Designing a minibinder against a YbjN domain-containing protein

The target is the YbjN domain-containing protein of Corynebacterium vitaeruminis.

Target sequence: MTTPITMARVAEILTRGNFTFSQTEAGGVVVPYSDFSLYLTVSDLLFMSTSRWRYEIPASRRAELADFVAERNSHLIAPAFTFQDTGSGYVLTLKSDHPIAGGLSTPQLVALLDTQIQLHAAAAGMLAARFPELVESHANGGKP

Starting binder sequence: MTLKEAKEKLKKYAKKYGGNYPSFYYESLTLLENQVEIGKDPEEAYEKAMSLLERFYEAEEEE

In silico complex, binder last:
Amino acid sequence: MTTPITMARVAEILTRGNFTFSQTEAGGVVVPYSDFSLYLTVSDLLFMSTSRWRYEIPASRRAELADFVAERNSHLIAPAFTFQDTGSGYVLTLKSDHPIAGGLSTPQLVALLDTQIQLHAAAAGMLAARFPELVESHANGGKP
Amino acid sequence: MTLKEAKEKLKKYAKKYGGNYPSFYYESLTLLENQVEIGKDPEEAYEKAMSLLERFYEAEEEE
């Protein structure tokens, strides 16, 4: 049986799965991971997942970042890669949106959530493989 | 199992069900490819992607 997707249903699934998460000001949730934070939100038309990669890209590497993002977006349906200027460098925000007309059953919603987690985790893995020194610097206390 | 073989198996599955919610099917293929690109064993990545497809598309039949 399908029912409308709501943040209450999403939060219940995360609670049953023993996820650590917290609520956002916008009415969604954030699920923290070591290399990224995953934001989940629902509107009338969309289930939206957004991740923010934890490591800032140095300004000196903008061209490499832009080329990587363009290449990924030319090949991938999801997640879409974007980056924003922070004044000291760039941060990556990755997005995947799903139409939700007609709702989903609970097993379907669980599968959708698991897929979003895995997609964003794989994308974070690609970023770590592309910019491994940023991850290593963080692991060593943020210093080379 | 190779990535090519894994993708072929997912495509055969999609012929049965993938007309409903095609974005989920395409995300599952993307996940398989991405998992292998970051170093996961193709058979393990296939099993994960297929289990998600089965749960999503076959759940309607179980209710």
């Amino acid at each position: 049986m399908t029912t409308p997707i709501t943040m209450a249903r999403v939060a219940e699934i995360l609670t049953r799965g023993n996820f650590t998460f917290s609520q956002t000001e916008a009415g969604g949730v954030v699920v923290p991971y070591s290399d990224f934070s995953l934001y989940l939100t629902v509107s009338d038309l969309l289930f939206m997942s957004t991740s923010r990669w934890r490591y800032e890209i140095p300004a000196s590497r903008r061209a490499e970042l832009a080329d990587f993002v363009a290449e990924r977006n030319s090949h991938l349906i999801a997640p879409a890669f974007t980056f924003q200027d922070t004044g000291s460098g760039y941060v990556l925000t990755l997005k995947s949106d799903h139409p939700i007309a007609g709702g989903l059953s609970t097993p379907q919603l669980v599968a959708l959530l698991d897929t979003q987690i895995q997609l964003h985790a794989a994308a974070a893995g690609m970023l770590a493989a592309r910019f491994p020194e940023l991850v290593e610097s963080h692991a060593n206390g943020g210093k080379p | 199992m190779t990535l090519k073989e894994a993708k072929e198996k997912l495509k055969k599955y999609a012929k049965k069900y993938g007309g409903n919610y095609p974005s989920f099917y395409y995300e599952s293929l993307t996940l398989l490819e991405n998992q292998v690109e970051i170093g996961k064993d193709p058979e393990e990545a296939y099993e994960k992607a297929m289990s998600l497809l089965e749960r999503f598309y076959e759940a309607e039949e179980e209710e």

Nothing here is measured: all structures and effects on binding are computed predictions.

Candidate 1. The binder changes are S23->T/Y26->F/T30->N/R55->L. In helix 2, S23 grazes target H98, while Y26 and T30 rest on target I77 and L119; in helix 3, R55 lies against target P107, V110 and A111. After these changes, predicted affinity is far lower. No reliable pose emerges, so the cause cannot be located, and the starting design remains the parent sequence.

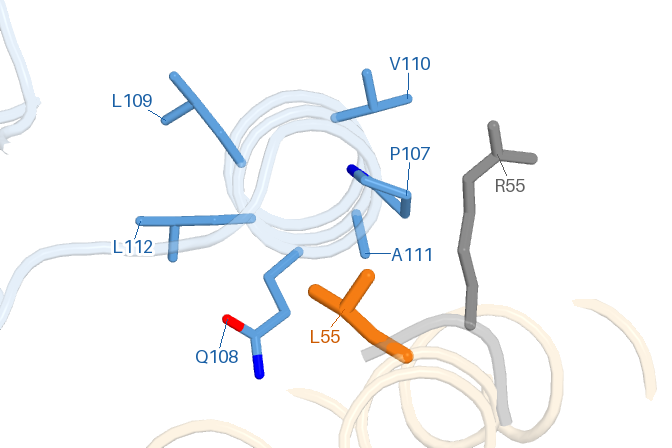
R55->L, with the variant overlaid on the earlier pose near target P107, V110 and A111; old side chains are gray, new ones orange and target residues blue. Only one of the repeated predictions is pictured each time, with dashes for its possible hydrogen bonds; some don't hold up in repeat predictions, and the text doesn't count them.

Candidate 2. The change A59->G removes a helix 3 methyl group that packs against target P107. The model expects binding to rise, and the change is carried forward. G59 only brushes P107, so extra packing is not the explanation. Glycine may let the end of the helix settle more comfortably against the target.

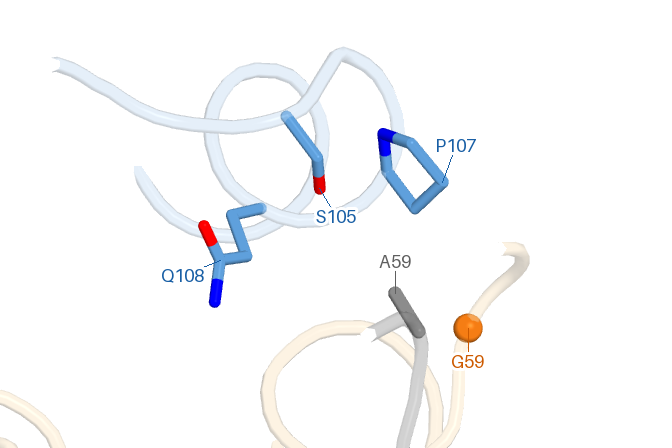
A59->G beside target S105, P107 and Q108.

Candidate 3. L52->T alters a helix 3 leucine lying against target D114 and T115. The substitution reduces predicted affinity and is dropped. T52 meets target A111 and hydrogen-bonds to D114, but no longer packs on T115, and binder T30 loses target L119. The new polar bond probably cannot repay the loss of a larger nonpolar surface.

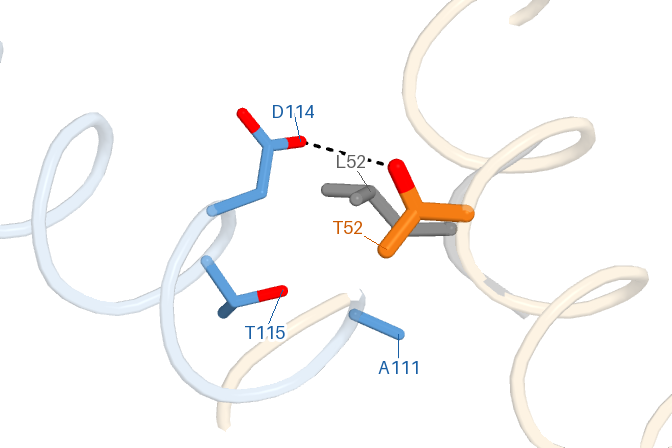
L52->T with target A111, D114 and T115.

Candidate 4. E60->F replaces a glutamate late in helix 3 that, in the parent sequence, only skims target P107. The variant loses a great deal of predicted affinity and is discarded. F60 makes just a glancing contact with target Q108. The ring appears to find no pocket, though the contacts do not explain so large a loss.

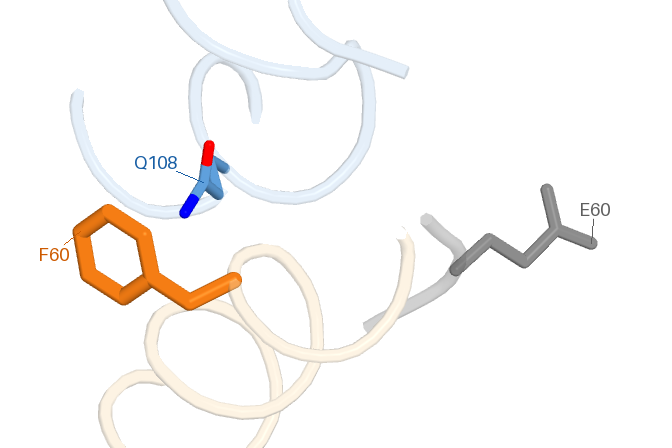
E60->F near target Q108, with the old binder overlaid on the new pose.

Candidate 5. N34->S shortens a helix 2 residue that packs against target M126. The predicted binding call is a gain, and S34 joins the parent sequence. Serine lightly touches target L76, A122 and M126. A small side chain may fit this nonpolar patch more easily than an amide, which is costly to strip of water.

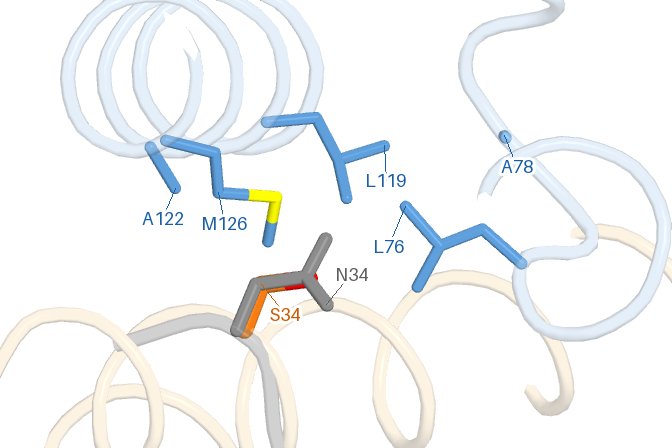
N34->S among target L76, A122 and M126.

Candidate 6. I38->V trims a helix 2 side chain that covers target A122, G125 and M126. After the change, computed affinity is about the same, and the parent sequence stands. V38 keeps G125 and M126 but gives up A122, suggesting that this last contact contributes little.

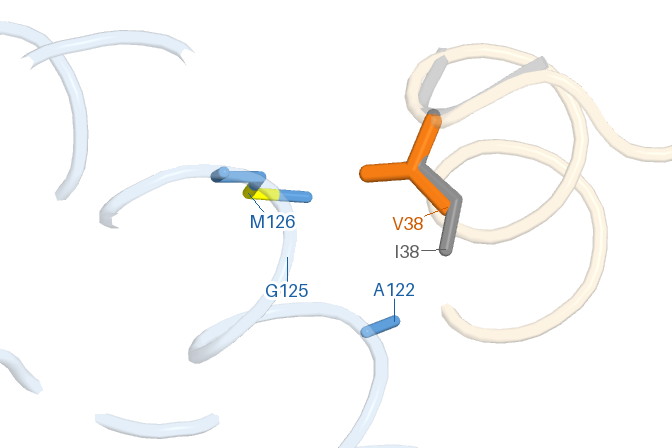
I38->V facing target A122, G125 and M126.

Candidate 7. The changes are K11->R/S23->K/E27->L/E60->A. Binder K11, in helix 1, has no lasting target contact, while S23 and E60 graze target H98 and P107, respectively. E27 packs against target A78, H98 and L119 and hydrogen-bonds to S96, H98 and Q116. The model expects binding to rise, and all four changes are kept.

K23 now hydrogen-bonds to the backbone of target D97 and lies along H98 and P99. L27 retains only target L119, A60 brushes target S105 and Q108, and R11 stays clear of the interface. Binder F24 gains packing and a backbone hydrogen bond with target H98, and binder Y21 gains a hydrogen bond to target Q108, although Y21 and I38 lose their packing on target L104 and G125. The longer reach of lysine and the removal of a partly buried charge at position 27 are plausible benefits, but neither is tested alone.

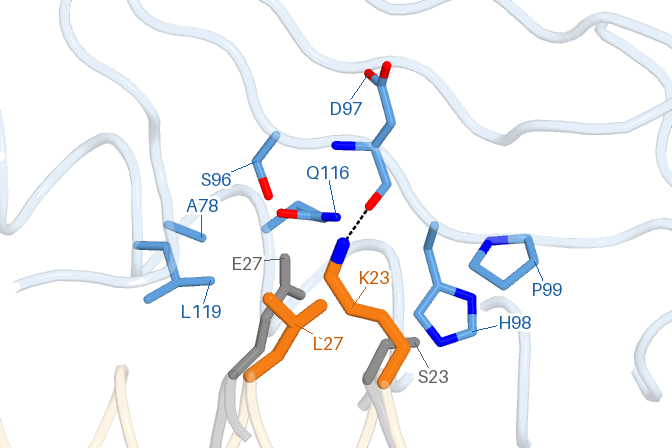
E27->L/S23->K with target S96, D97, H98, P99, Q116 and L119.

Candidate 8. L27->V shrinks the helix 2 leucine resting on target L119. The substitution is roughly neutral for predicted affinity and is not retained. V27 still reaches L119, while binder T30 loses that contact and binder I38 regains target G125. Nonpolar character may matter more here than exact length.

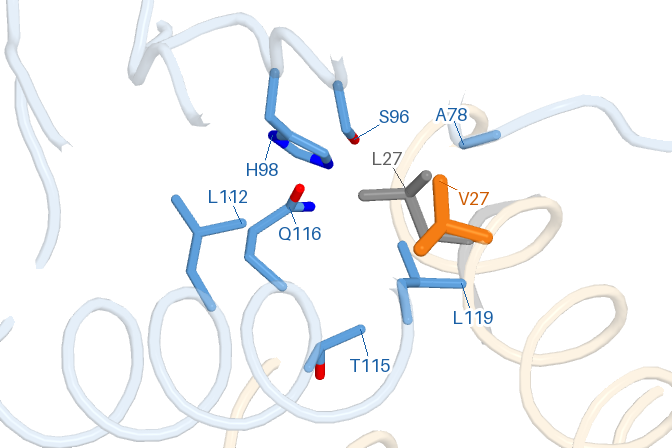
L27->V near target H98, T115, Q116 and L119.

Candidate 9. Q35->F puts a ring in place of a helix 2 glutamine that just reaches target Q118 and A122. The variant keeps about the same modelled affinity, and the parent sequence keeps Q35. F35 packs against Q118, but covering this polar side chain apparently brings little reward.

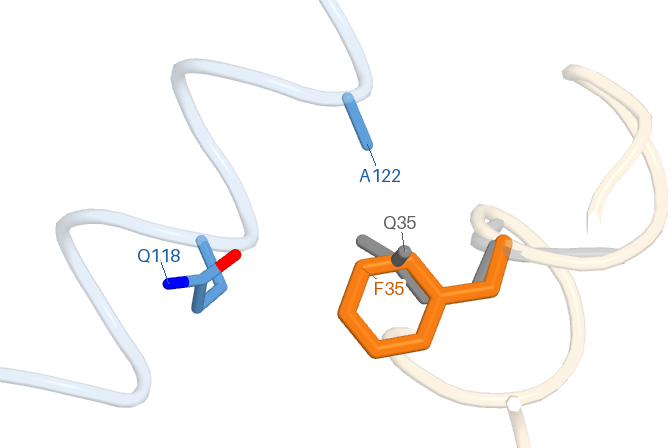
Q35->F beside target Q118 and A122.

Candidate 10. K48->R exchanges a helix 3 lysine that forms a salt bridge with target D114 and leans on Q118. The predicted binding call is essentially no change, so K48 stays. Arginine reproduces both interactions, suggesting that either long, positively charged side chain serves.

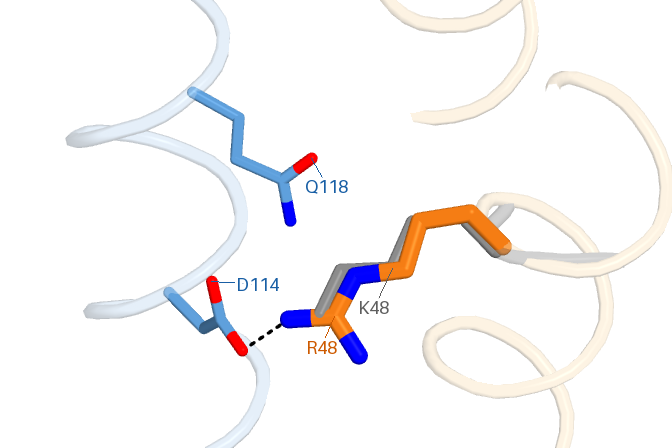
K48->R with target D114 and Q118.

Candidate 11. T30->V swaps a hydroxyl for a methyl group in helix 2, where threonine meets target L119. After the change, predicted affinity is much the same, and T30 is retained. V30 holds L119 and adds target I77. The two side chains have nearly the same shape, which may explain why the added contact makes little difference.

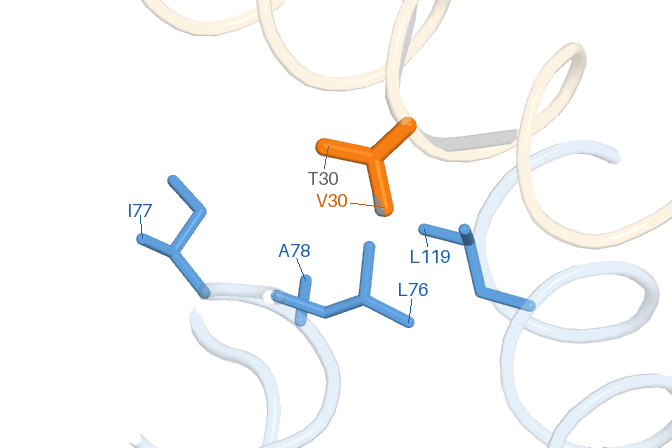
T30->V near target I77 and L119.

Candidate 12. Y21->I replaces the tyrosine in the loop before helix 2, which hydrogen-bonds to target Q108. The model expects binding to fall, and the change is set aside. I21 makes no persistent target contact. Isoleucine is shorter and has no polar side-chain group, so the loop probably loses a useful anchor.

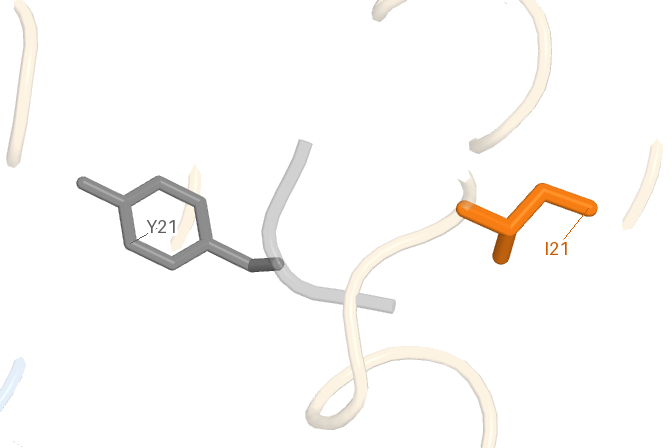
Y21->I, with the old binder overlaid on the new pose and no target residue near enough to draw.

Candidate 13. The changes are Y21->R/E37->K/L52->F/E62->D. Binder Y21 bonds to target Q108, and E37, in helix 2, forms a salt bridge with target R72 and packs against M126. L52 covers target A111, D114 and T115, while E62, in the tail, shares a backbone hydrogen bond with target M1. Together the substitutions sharply reduce predicted affinity, and none is kept. The model finds no trustworthy pose. Repulsion between K37 and target R72, or crowding by F52, could contribute, but the effects cannot be separated.

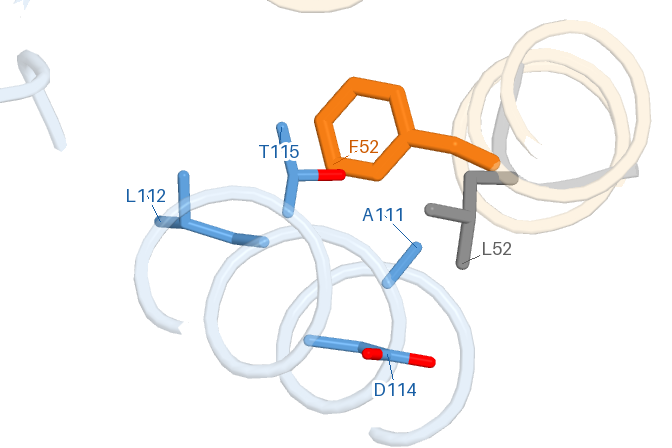
L52->F, with the variant overlaid on the earlier pose near target A111, D114 and T115.

Candidate 14. L52->I moves the branch point of the side chain covering target A111, D114 and T115. The variant roughly keeps its predicted affinity, and L52 remains. I52 holds A111 and D114 but not T115, and binder Y26 loses target I77. Threonine also lacks the T115 contact yet fares worse, which points to nonpolar bulk as the more important property.

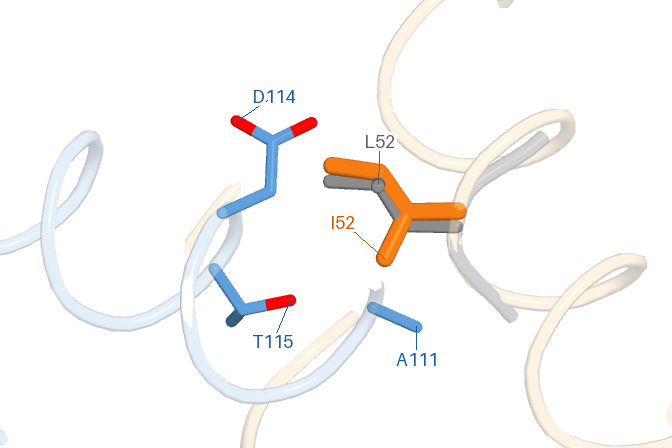
L52->I against target A111, D114 and T115.

Candidate 15. The changes are K23->R/F24->Y/L27->I/F56->Y. In helix 2, K23 engages target D97, H98 and P99, F24 contacts target H98, A111, L112 and T115, and L27 meets target L119. In helix 3, F56 packs against target L104, Q108 and A111, with a backbone hydrogen bond to Q108. The computed binding call is little or no change, and the parent sequence stands. R23, I27 and Y56 preserve their predecessors' contacts. Y24 gains a hydrogen bond to target T115 but loses A111 and the backbone bond to H98. The set seems tolerated because each residue keeps its general character.

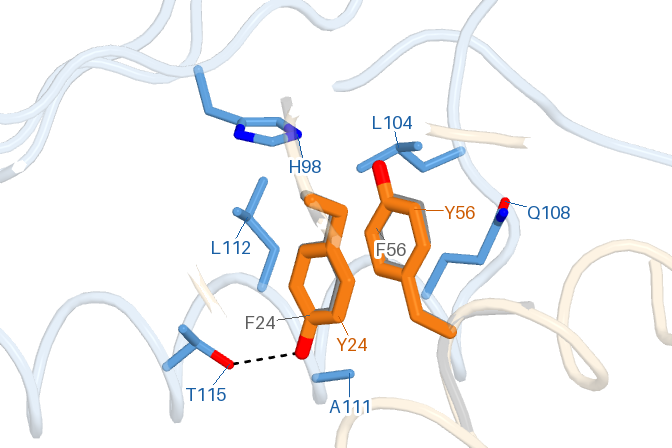
F56->Y/F24->Y with target H98, L104, Q108, A111, L112 and T115.

Candidate 16. The changes are L31->Y/K48->Y/R55->V/F56->S. Binder L31, in helix 2, rests on target Q118 and L119, and K48 pairs with target D114. R55 and F56 together cover target L104, P107, Q108, V110 and A111. After these changes, predicted affinity is lower, and they are rejected.

Y31 shifts to target T115 and Q118, and Y48 trades the salt bridge for hydrogen bonds to target D114 and T115. V55 contacts target P107 and Q108, while S56 hardly reaches Q108. Binder Y21 and K23 lose their bonds to target Q108 and D97, and K23 bonds to the backbone of target G103 instead. The missing ring and charge pair are plausible causes, though no change is isolated.

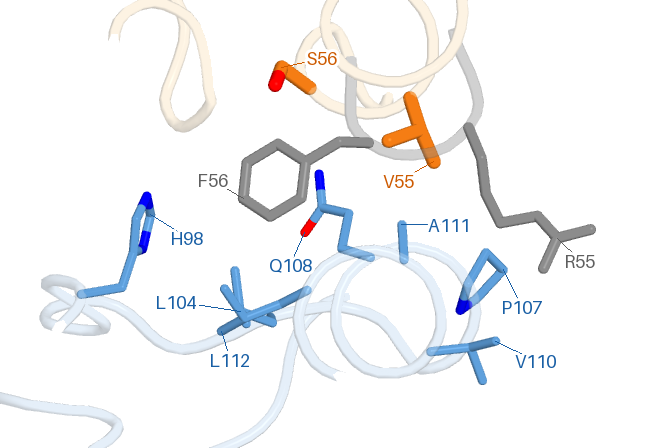
R55->V/F56->S near target L104, P107, Q108, V110 and A111.

The best design is candidate 7, which carries K11->R/S23->K/E27->L/N34->S/A59->G/E60->A. It has a confidently modelled interface and is predicted to bind far better than the starting design.

Final binder sequence: MTLKEAKEKLRKYAKKYGGNYPKFYYLSLTLLESQVEIGKDPEEAYEKAMSLLERFYEGAEEE

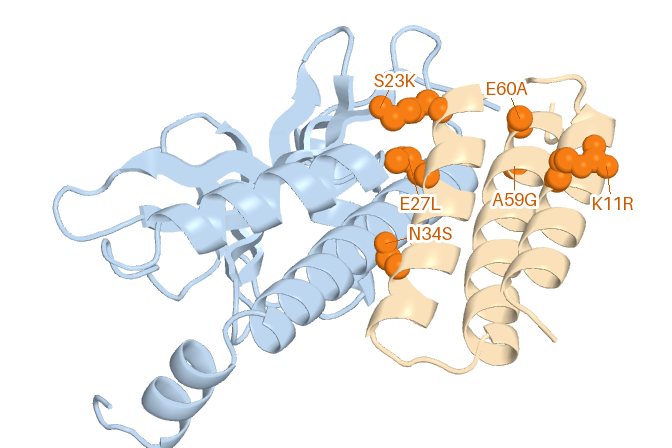
The final complex, with the target pale blue, the binder pale orange and side chains that differ from the start as orange spheres.

The predictions favor a binder whose second and third helices present a largely nonpolar face to the target helix spanning P107 to M126. Aromatic residues at binder positions 24 and 56 cover the region around target L104, A111 and L112. Aliphatic residues at 27, 31, 38 and 52 continue that face, with valine tolerated at 27 and 38, isoleucine at 52, and either threonine or valine at 30.

Around this face, the favored designs keep tyrosine at binder position 21 for target Q108, lysine or arginine at 23 for the D97 backbone and at 48 for D114, and glutamate at 37 for R72. Binder R55 lies over target P107 to A111. The evidence for positions 23, 24, 31, 37, 55 and 56 comes only from contacts and grouped changes.

Small residues are favored at binder positions 34 and 59, and alanine is accommodated at 60. The predictions argue against phenylalanine at 60, threonine at 52 and isoleucine at 21, and show no clear benefit from simply adding nonpolar contact at 30 or 35.